Q: The target is a c-type cytochrome from Pelagibius: MPRKAPLLPAAFALLVALPSPGEAAGDAEKGRQIAVDHCSRCHVVPDYDPYGGIDSTPSFRLLARRDDYLERFQTFFERPPHPVVVRIPGVEPPTDDPAFVATFQIQPEQVDDIVAYAKKLHAEQ

The starting binder is a nanobody, numbered sequentially along its chain: EVQLVESGGGLVQAGGSLRLSCVASGITGNIFQPAWYRQPPGNERDWVATIFLGETFYADSVKGRFTVSRDNAKNTLYLQMNSLEPEDTATYYCWDDFYNIWGQGTLVTVSS

Backbone model:
């Protein structure tokens, strides 16, 4: 288990397999907008900028095609490098060093919106 | 089939240096999201270093001594280890989150 690494989803997040039924409904359109606004500089987002993103980073469509896509999107904020660039209230940053890139904040409820968007992309496959 | 192969480990005196390499093969497109981990004898694997967007991130125990870098054209991740200490003795692993795979590891032994 990494001491400072953001790869700690196995310690708790993976053992909490599913959200409760009352929390399953996110808004896919809000999720897409979050992806466009904050994720598209690294990930290609469908129907936005097909030439954007970083070659070494999987597109949202490719991620949504995976069999484990739901878990990946539900825990994305714990998967490197996201802990460095994404701030969620109540989640400790991985280092005390100043961030070298602009960070952005999302609320925990917005994770549900991103997940809803991922479900839509998965279904379109 | 995606594979990660580490190399460059060996026996080195305290204060010495080693350079590790991790070469990826069989990757889909250009997707390669690797990081360095290490497993000291009798202990769990610990994160060591990650590179993202040209920026590097390190565990506190190696900051200032280790430098991670990558060559995207060769799908290779490097770890330059300087000022090595006996506590750096471990098997060093390359890991990729997207493929959820580990390399076989390369052993680094630092003698006092």
């Amino acid at each position: 288990m990494p001491r400072k690494a953001p790869l700690l989803p196995a310690a708790f997040a993976l053992l909490v397999a599913l959200p409760s039924p009352g929390e399953a409904a996110g808004d896919a359109e809000k999720g897409r907008q979050i992806a466009v606004d904050h994720c598209s500089r690294c990930h290609v987002v469908p129907d936005y900028d097909p030439y954007g993103g970083i070659d070494s980073t999987p597109s949202f469509r490719l991620l949504a095609r995976r069999d484990d896509y739901l878990e990946r999107f539900q825990t994305f904020f714990e998967r490197p490098p996201h802990p460095v660039v994404v701030r969620i209230p109540g989640v400790e940053p991985p280092t005390d060093d100043p961030a070298f890139v602009a960070t952005f904040q999302i609320q925990p409820e917005q994770v549900d919106d991103i997940v809803a968007y991922a479900k839509k992309l998965h279904a379109e496959q | 089939e995606v594979q990660l192969v580490e190399s460059g480990g060996g026996l080195v005196q305290a204060g010495g240096s080693l350079r590790l390499s991790c070469v990826a093969s069989g990757i889909t497109g250009n997707i390669f999201q690797p990081a360095w981990y290490r497993q000291p004898p009798g202990n769990e694997r610990d994160w060591v270093a990650t590179i993202f967007l040209g920026e590097t991130f390190y565990a506190d125990s190696v900051k200032g001594r280790f430098t991670v870098s990558r060559d995207n054209a060769k799908n290779t991740l490097y770890l330059q280890m300087n000022s090595l200490e006996p506590e750096d003795t471990a098997t060093y692993y390359c890991w990729d989150d997207f493929y959820n795979i580990w390399g076989q590891g390369t052993l680094v032994t630092v003698s006092s």

Where do the two meet?

A: Mostly on target loops, around Arg41 and Cys42, Ile54 to Pro58, Arg66, Arg79 to Pro81, and Pro94 to Val101. Target helices contribute Leu62, Leu63, Arg72, Val84 and Val85. All structures and outcomes here are computed, not measured. Each candidate is built on and compared with the best design so far, called the template.

Q: Binder Asp97, in CDR3, forms salt bridges with target Arg72 and Arg79 and a backbone hydrogen bond to Arg72. Does D97H gain or lose affinity?

A: It is predicted to lose affinity, and no reliable pose emerges. Histidine is mostly neutral, so it probably cannot replace a carboxylate beside two arginines.

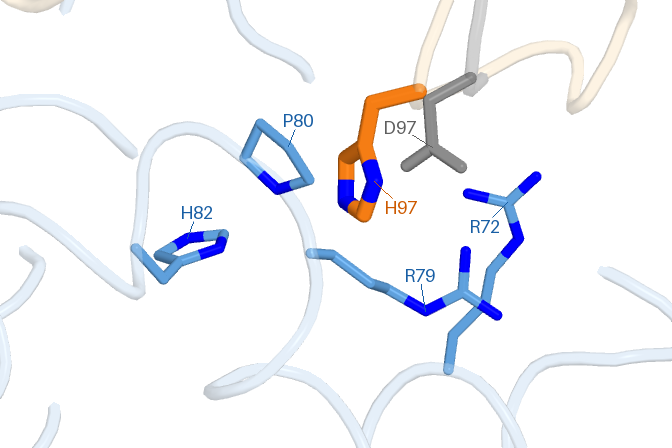
D97H beside target Arg72, Arg79, Pro80 and His82, with the old side chain gray, the new one orange and the target's residues blue. Each close-up shows one of several predicted models, with close polar atoms joined by dashes; the text goes by what most predictions agree on, which may be fewer bonds.

Q: Binder Tyr58, in CDR2, has no lasting contact with the target. Does Y58N hurt or help?

A: It helps predicted binding and becomes the template. Asn58 makes no lasting contact either, but binder Phe52 now rests on target Val101, and binder Asp60 on target Thr95. Removing the ring may let its neighbours settle closer.

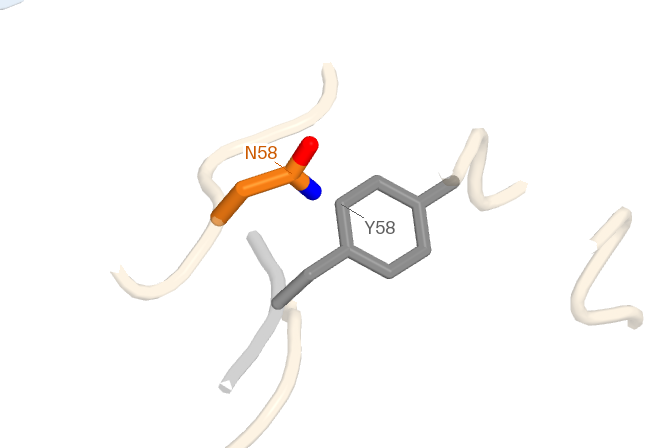
Y58N, with no target residue near enough to be drawn.

Q: In this template, binder Asp97 keeps its bonds and also lies against target Arg79. What is the expected effect of D97H here?

A: It is expected to diminish binding greatly, again without a reliable pose. The improvement in CDR2 apparently cannot make up for the missing charge.

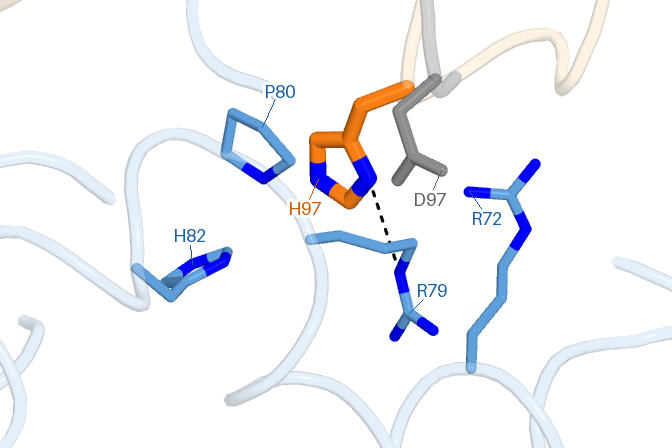
D97H with target Arg72, Arg79, Pro80 and His82.

Q: Binder Ile31, in CDR1, sits against target Pro58 and Leu62. Would I31S bind any differently from the template?

A: Yes, far more weakly in the prediction, with no dependable placement on the target. A small polar serine probably covers these nonpolar side chains poorly.

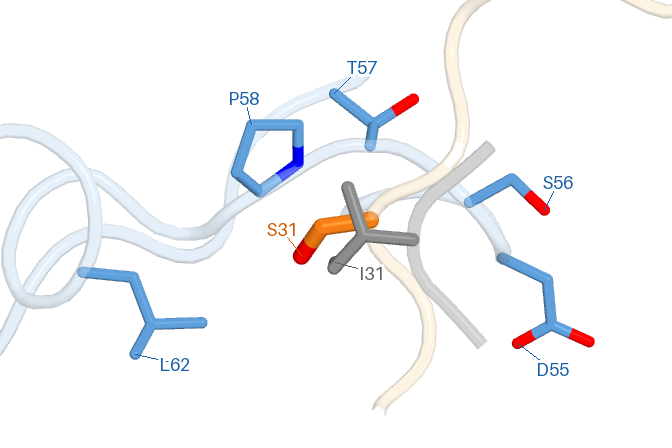
I31S near target Ser56, Thr57, Pro58 and Leu62.

Q: Binder Phe98, in CDR3, lies against target Pro58, Leu62, Leu63 and Arg66, with backbone hydrogen bonds to Arg66 and Arg72. Does F98D make the binder less sticky?

A: Yes, it is predicted to be much less sticky, and no convincing complex forms. Despite the nearby arginines, this spot is largely hydrophobic, so aspartate likely gives up the ring's packing and is costly to bury.

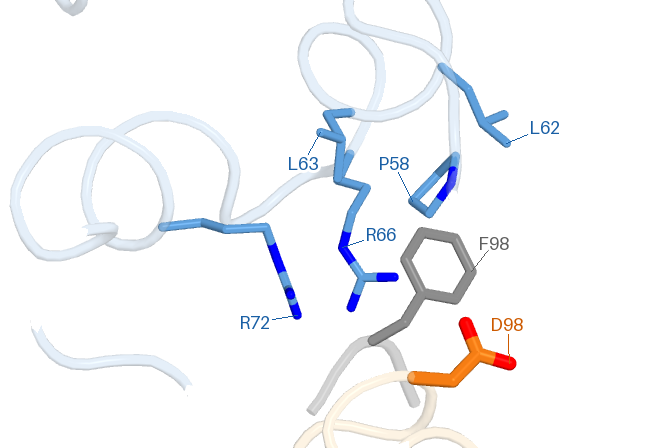
F98D among target Pro58, Leu62, Leu63, Arg66 and Arg72.

Q: Binder Gln33, in CDR1, touches target Ser56 and hydrogen-bonds to it and to Thr57. Does Q33N gain or lose affinity?

A: It gains predicted affinity and is carried forward. Asn33 stays against target Ser56 and bonds to both its backbone and its side chain, while the backbone of binder Asn58 gains a bond to target Thr95. The amide, on an arm one carbon shorter, seems better placed for the serine.

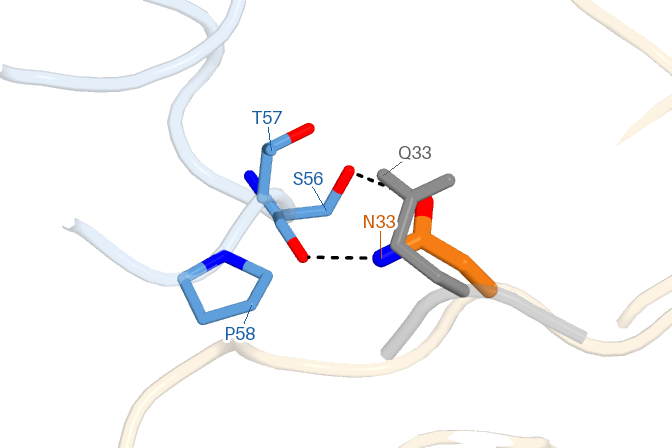
Q33N beside target Ser56, Thr57 and Pro58.

Q: Binder Asp97 still pairs with target Arg72 and Arg79. Does D97E hurt or help?

A: It hurts predicted binding. Glu97 keeps both salt bridges and the other local contacts, but binder Asp60 loses a hydrogen bond to the backbone of target Asp96. The extra length may nudge the binder, which suggests that reach matters as well as charge.

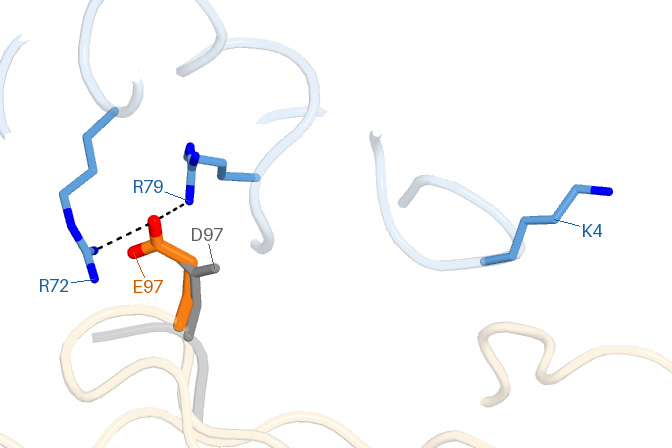
D97E with target Lys4, Arg72 and Arg79.

Q: Binder Ile31 now rests on target Pro58 alone. What should I expect from I31S on this template?

A: Expect sharply diminished binding. Ser31 still touches target Pro58, binder Asn30 gains a backbone bond with target Ser56, and binder Leu53 meets target Ile54. However, binder Asn33 loses its hold on Ser56. Isoleucine's bulk may help position CDR1 for those bonds.

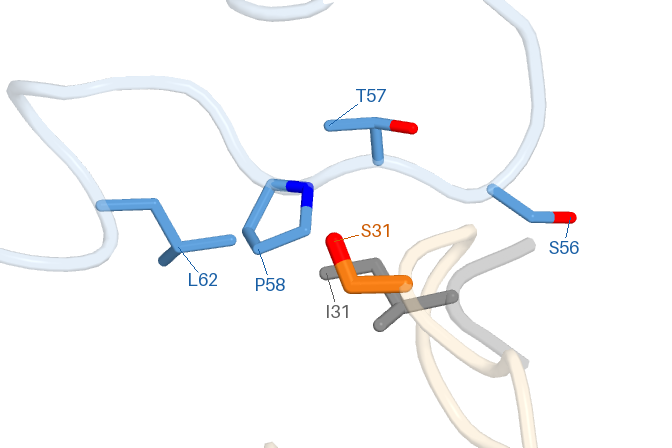
I31S against target Ser56, Thr57, Pro58 and Leu62.

Q: Binder Phe98 covers target Pro58, Leu62, Leu63 and Arg66, while binder Asn100, also in CDR3, only grazes target Arg72. Would F98Y with N100G bind any differently?

A: Yes, more strongly in the prediction, and both enter the template. Tyr98 rests on target Pro58 and Leu63 and keeps the backbone bonds to Arg66 and Arg72; Gly100 has no lasting contact. Binder Leu53 reaches target Ile54 and binder Lys63 pairs with target Asp96, while binder Trp95 eases off target Pro80. Tyrosine preserves the ring and glycine may relax the loop, but neither can be credited alone.

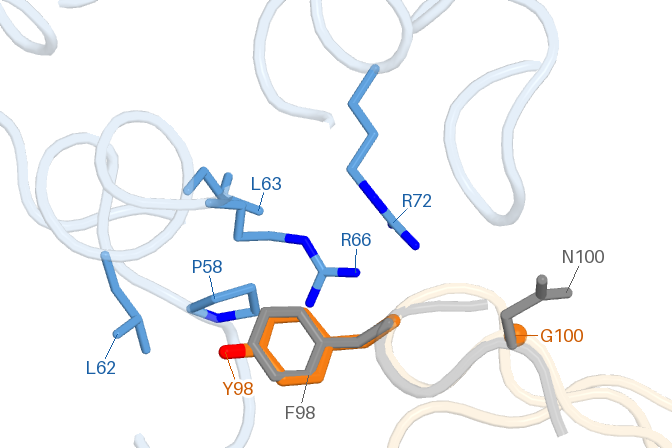
F98Y and N100G, with target Pro58, Leu62, Leu63, Arg66 and Arg72.

Q: In CDR2, binder Glu55 lies against target Phe100 and Val101, and binder Phe57 against target Val84 and Ala99. Do E55F and F57Y together make the binder less sticky?

A: Yes, it is modelled as less sticky. Phe55 keeps only target Phe100. Tyr57 adds contacts with target Asp97 and Phe100 and bonds to the backbone of Pro98 and Phe100. But the pose shifts, and binder Asn33 loses part of its hold on target Ser56. Local gains seem to cost contacts elsewhere, though either replacement could be responsible.

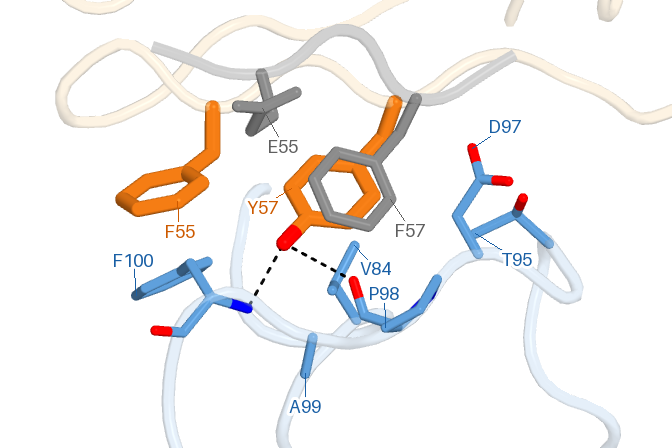
F57Y and E55F near target Val84, Asp97, Pro98, Ala99 and Phe100, with the old binder laid onto the new pose.

Q: Binder Phe52, in CDR2, touches target Cys42, Pro81, Val85 and Val101. Does F52W gain or lose affinity?

A: It is predicted to lose affinity. Trp52 touches the same residues, but binder Leu53, Asn58 and Lys63 lose their links to target Val101, Thr95 and Asp96, respectively. The larger ring may prop the surfaces apart.

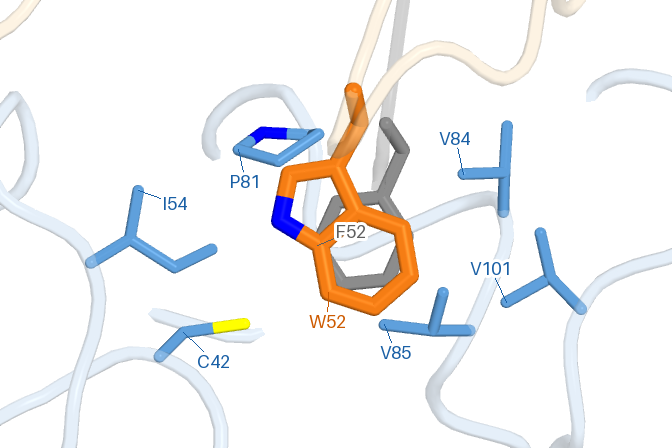
F52W among target Cys42, Pro81, Val84, Val85 and Val101.

Q: Binder Asn33 hydrogen-bonds to the backbone and side chain of target Ser56. Does N33H hurt or help?

A: It hurts predicted binding. His33 merely brushes target Ser56, Thr57 and Pro81, and binder Lys63 comes away from target Asp97. The rigid ring probably cannot reproduce the small amide's bonding geometry.

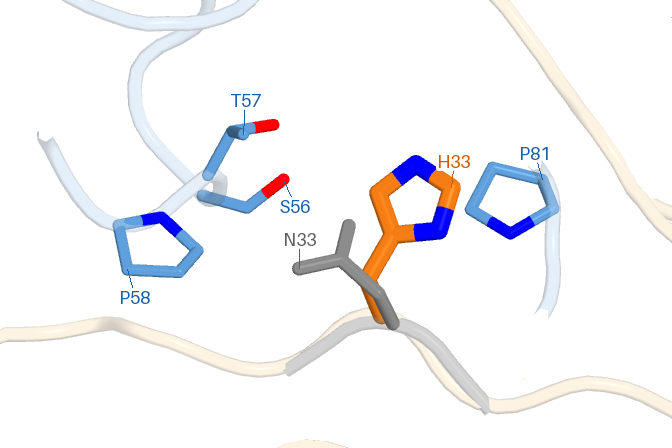
N33H beside target Ser56, Thr57, Pro58 and Pro81.

Q: Binder Trp95, at the start of CDR3, only skims target Pro80. What is the expected effect of W95I?

A: It is expected to diminish binding greatly. Ile95 has no lasting contact, and CDR1 rearranges: binder Phe32 meets target Ser56 and Pro58, binder Ile31 leaves Pro58, and binder Asn33 bonds to the backbone of target Pro80 instead of Ser56. The tryptophan may support the binder's own loops, a role its slight target contact would not reveal.

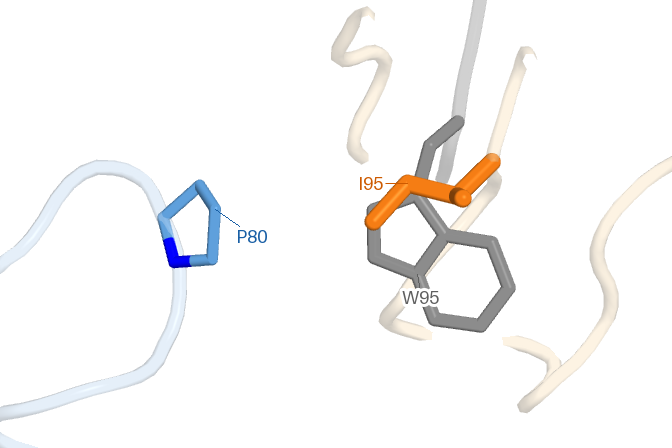
W95I near target Pro80.

Q: Binder Phe57 rests on target Val84 and Ala99. Would F57D bind any differently?

A: Yes, far more weakly by prediction, with no trustworthy pose. A carboxylate is probably ill suited to this nonpolar patch, and nearby target Asp97 may repel it.

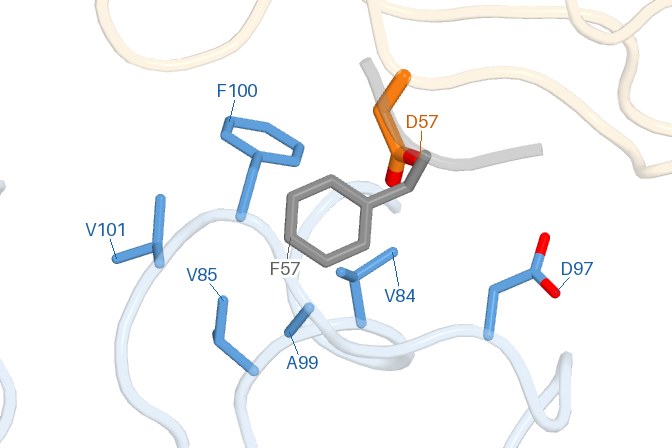
F57D near target Val84, Val85, Asp97, Ala99 and Phe100.

Q: Binder Phe52 still spans target Cys42, Pro81, Val85 and Val101. Does F52V make the binder less sticky?

A: No, it is predicted to be stickier, and it becomes the template. Val52 touches only target Pro81, but binder Leu53 gains target Arg41 and binder Glu55 gains target Ala99. Binder Asp60 also nears the like-charged target Asp97, evidently at a tolerable cost. Taken with the tryptophan result, this suggests that less bulk here lets CDR2 sit closer.

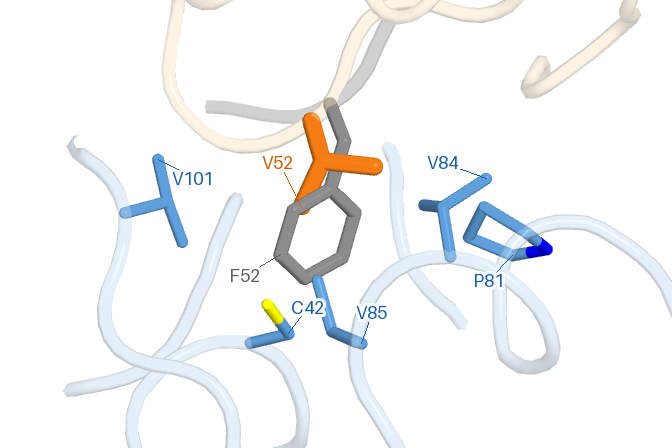
F52V among target Cys42, Pro81, Val84, Val85 and Val101.

Q: Binder Ala35, in CDR1, has no lasting target contact, while binder Leu53, in CDR2, touches target Arg41, Cys42, Ile54 and Val101. Does A35P with L53M gain or lose affinity?

A: The pair loses predicted affinity. Pro35 reaches target Pro80, and Met53 keeps leucine's partners except Ile54. Binder Phe32 and Asn33 lose their hydrogen bonds to target Ser56. Proline may distort the backbone near CDR1, or methionine may fit less snugly; the two effects cannot be separated.

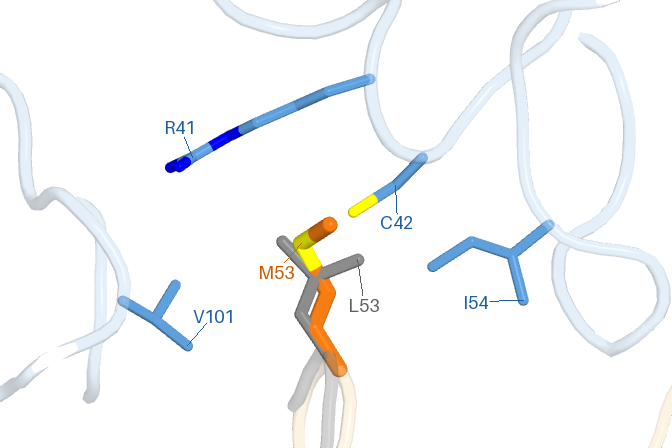
L53M with target Arg41, Cys42, Ile54 and Val101.

Q: Binder Phe57 covers target Val84 and Ala99. Binder Tyr98 covers target Pro58, Leu63 and Arg66, with backbone bonds to Arg66 and Arg72. Does F57S with Y98S hurt or help?

A: It badly hurts predicted binding, leaving no credible pose. Two small polar side chains probably leave both nonpolar patches uncovered, though each one's share of the loss is unknown.

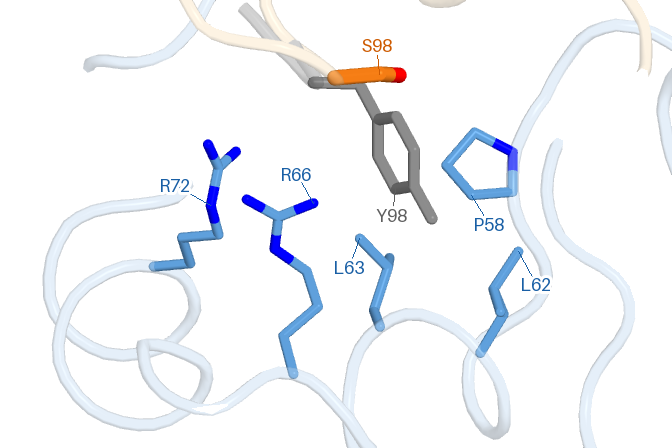
Y98S near target Pro58, Leu62, Leu63, Arg66 and Arg72, with the variant laid onto the earlier design's pose.

Q: Binder Leu53 and Tyr98 still have the contacts just described. What is the expected effect of L53T with Y98L?

A: A large drop in binding is expected. Thr53 touches only target Ile54. Leu98 meets target Pro58 and Leu62 and keeps the backbone bond to Arg66, but not to Arg72. Binder Phe57 gains target Val101, while binder Asn33 loses target Ser56. Both smaller side chains plausibly underfill their sites, but neither can be singled out.

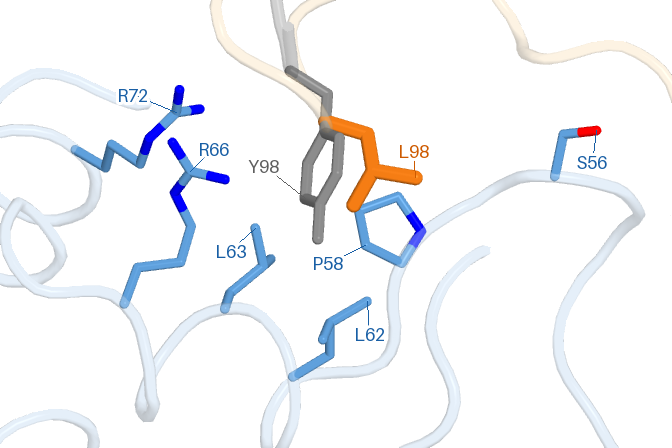
Y98L among target Ser56, Pro58, Leu62, Leu63, Arg66 and Arg72.

Q: Binder Asn30, in CDR1, hydrogen-bonds to target Asp55. Would N30H bind any differently?

A: No, predicted binding is essentially the same, so the template stays. His30 rests against target Asp55 without the hydrogen bond, and binder Leu53 loses target Arg41. That bond appears to be replaceable.

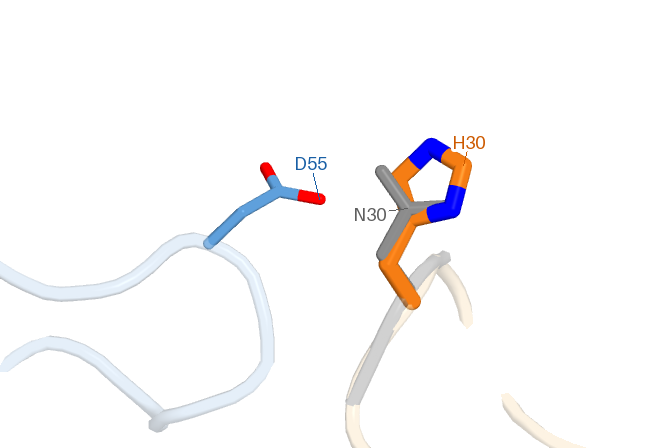
N30H beside target Asp55.

Q: Which design is best overall?

A: The one carrying Q33N, F52V, Y58N, F98Y and N100G. It is predicted to bind far better than the start, and its interface is modelled with confidence.

Its sequence is: EVQLVESGGGLVQAGGSLRLSCVASGITGNIFNPAWYRQPPGNERDWVATIVLGETFNADSVKGRFTVSRDNAKNTLYLQMNSLEPEDTATYYCWDDYYGIWGQGTLVTVSS

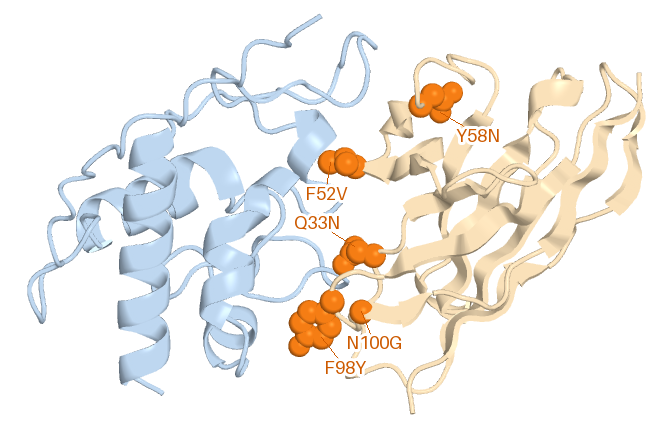
The whole final complex, with the target pale blue, the binder pale orange and the side chains that differ from the start as orange spheres.

Q: What does this target want from a binder?

A: In CDR3, the predictions favor aspartate at binder position 97 for target Arg72 and Arg79, an aromatic ring at 98 over target Pro58 and Leu63, and tryptophan at 95, probably as internal support. In CDR1, they favor isoleucine at 31 against target Pro58 and asparagine at 33 for target Ser56, whose hydrogen bonds fade in several weaker candidates.

In CDR2, they favor a compact valine at binder position 52, asparagine over tyrosine at 58, and phenylalanine at 57 on target Val84 and Ala99. Leucine at 53 also looks worth keeping, though it is only ever replaced alongside another residue.

They disfavor charged or small polar side chains on the nonpolar patches, extra bulk at binder position 52 or 33, and a neutral or longer residue at 97. Throughout, they favor side chains that let the neighbouring loops stay seated, even over ones that make more contacts themselves.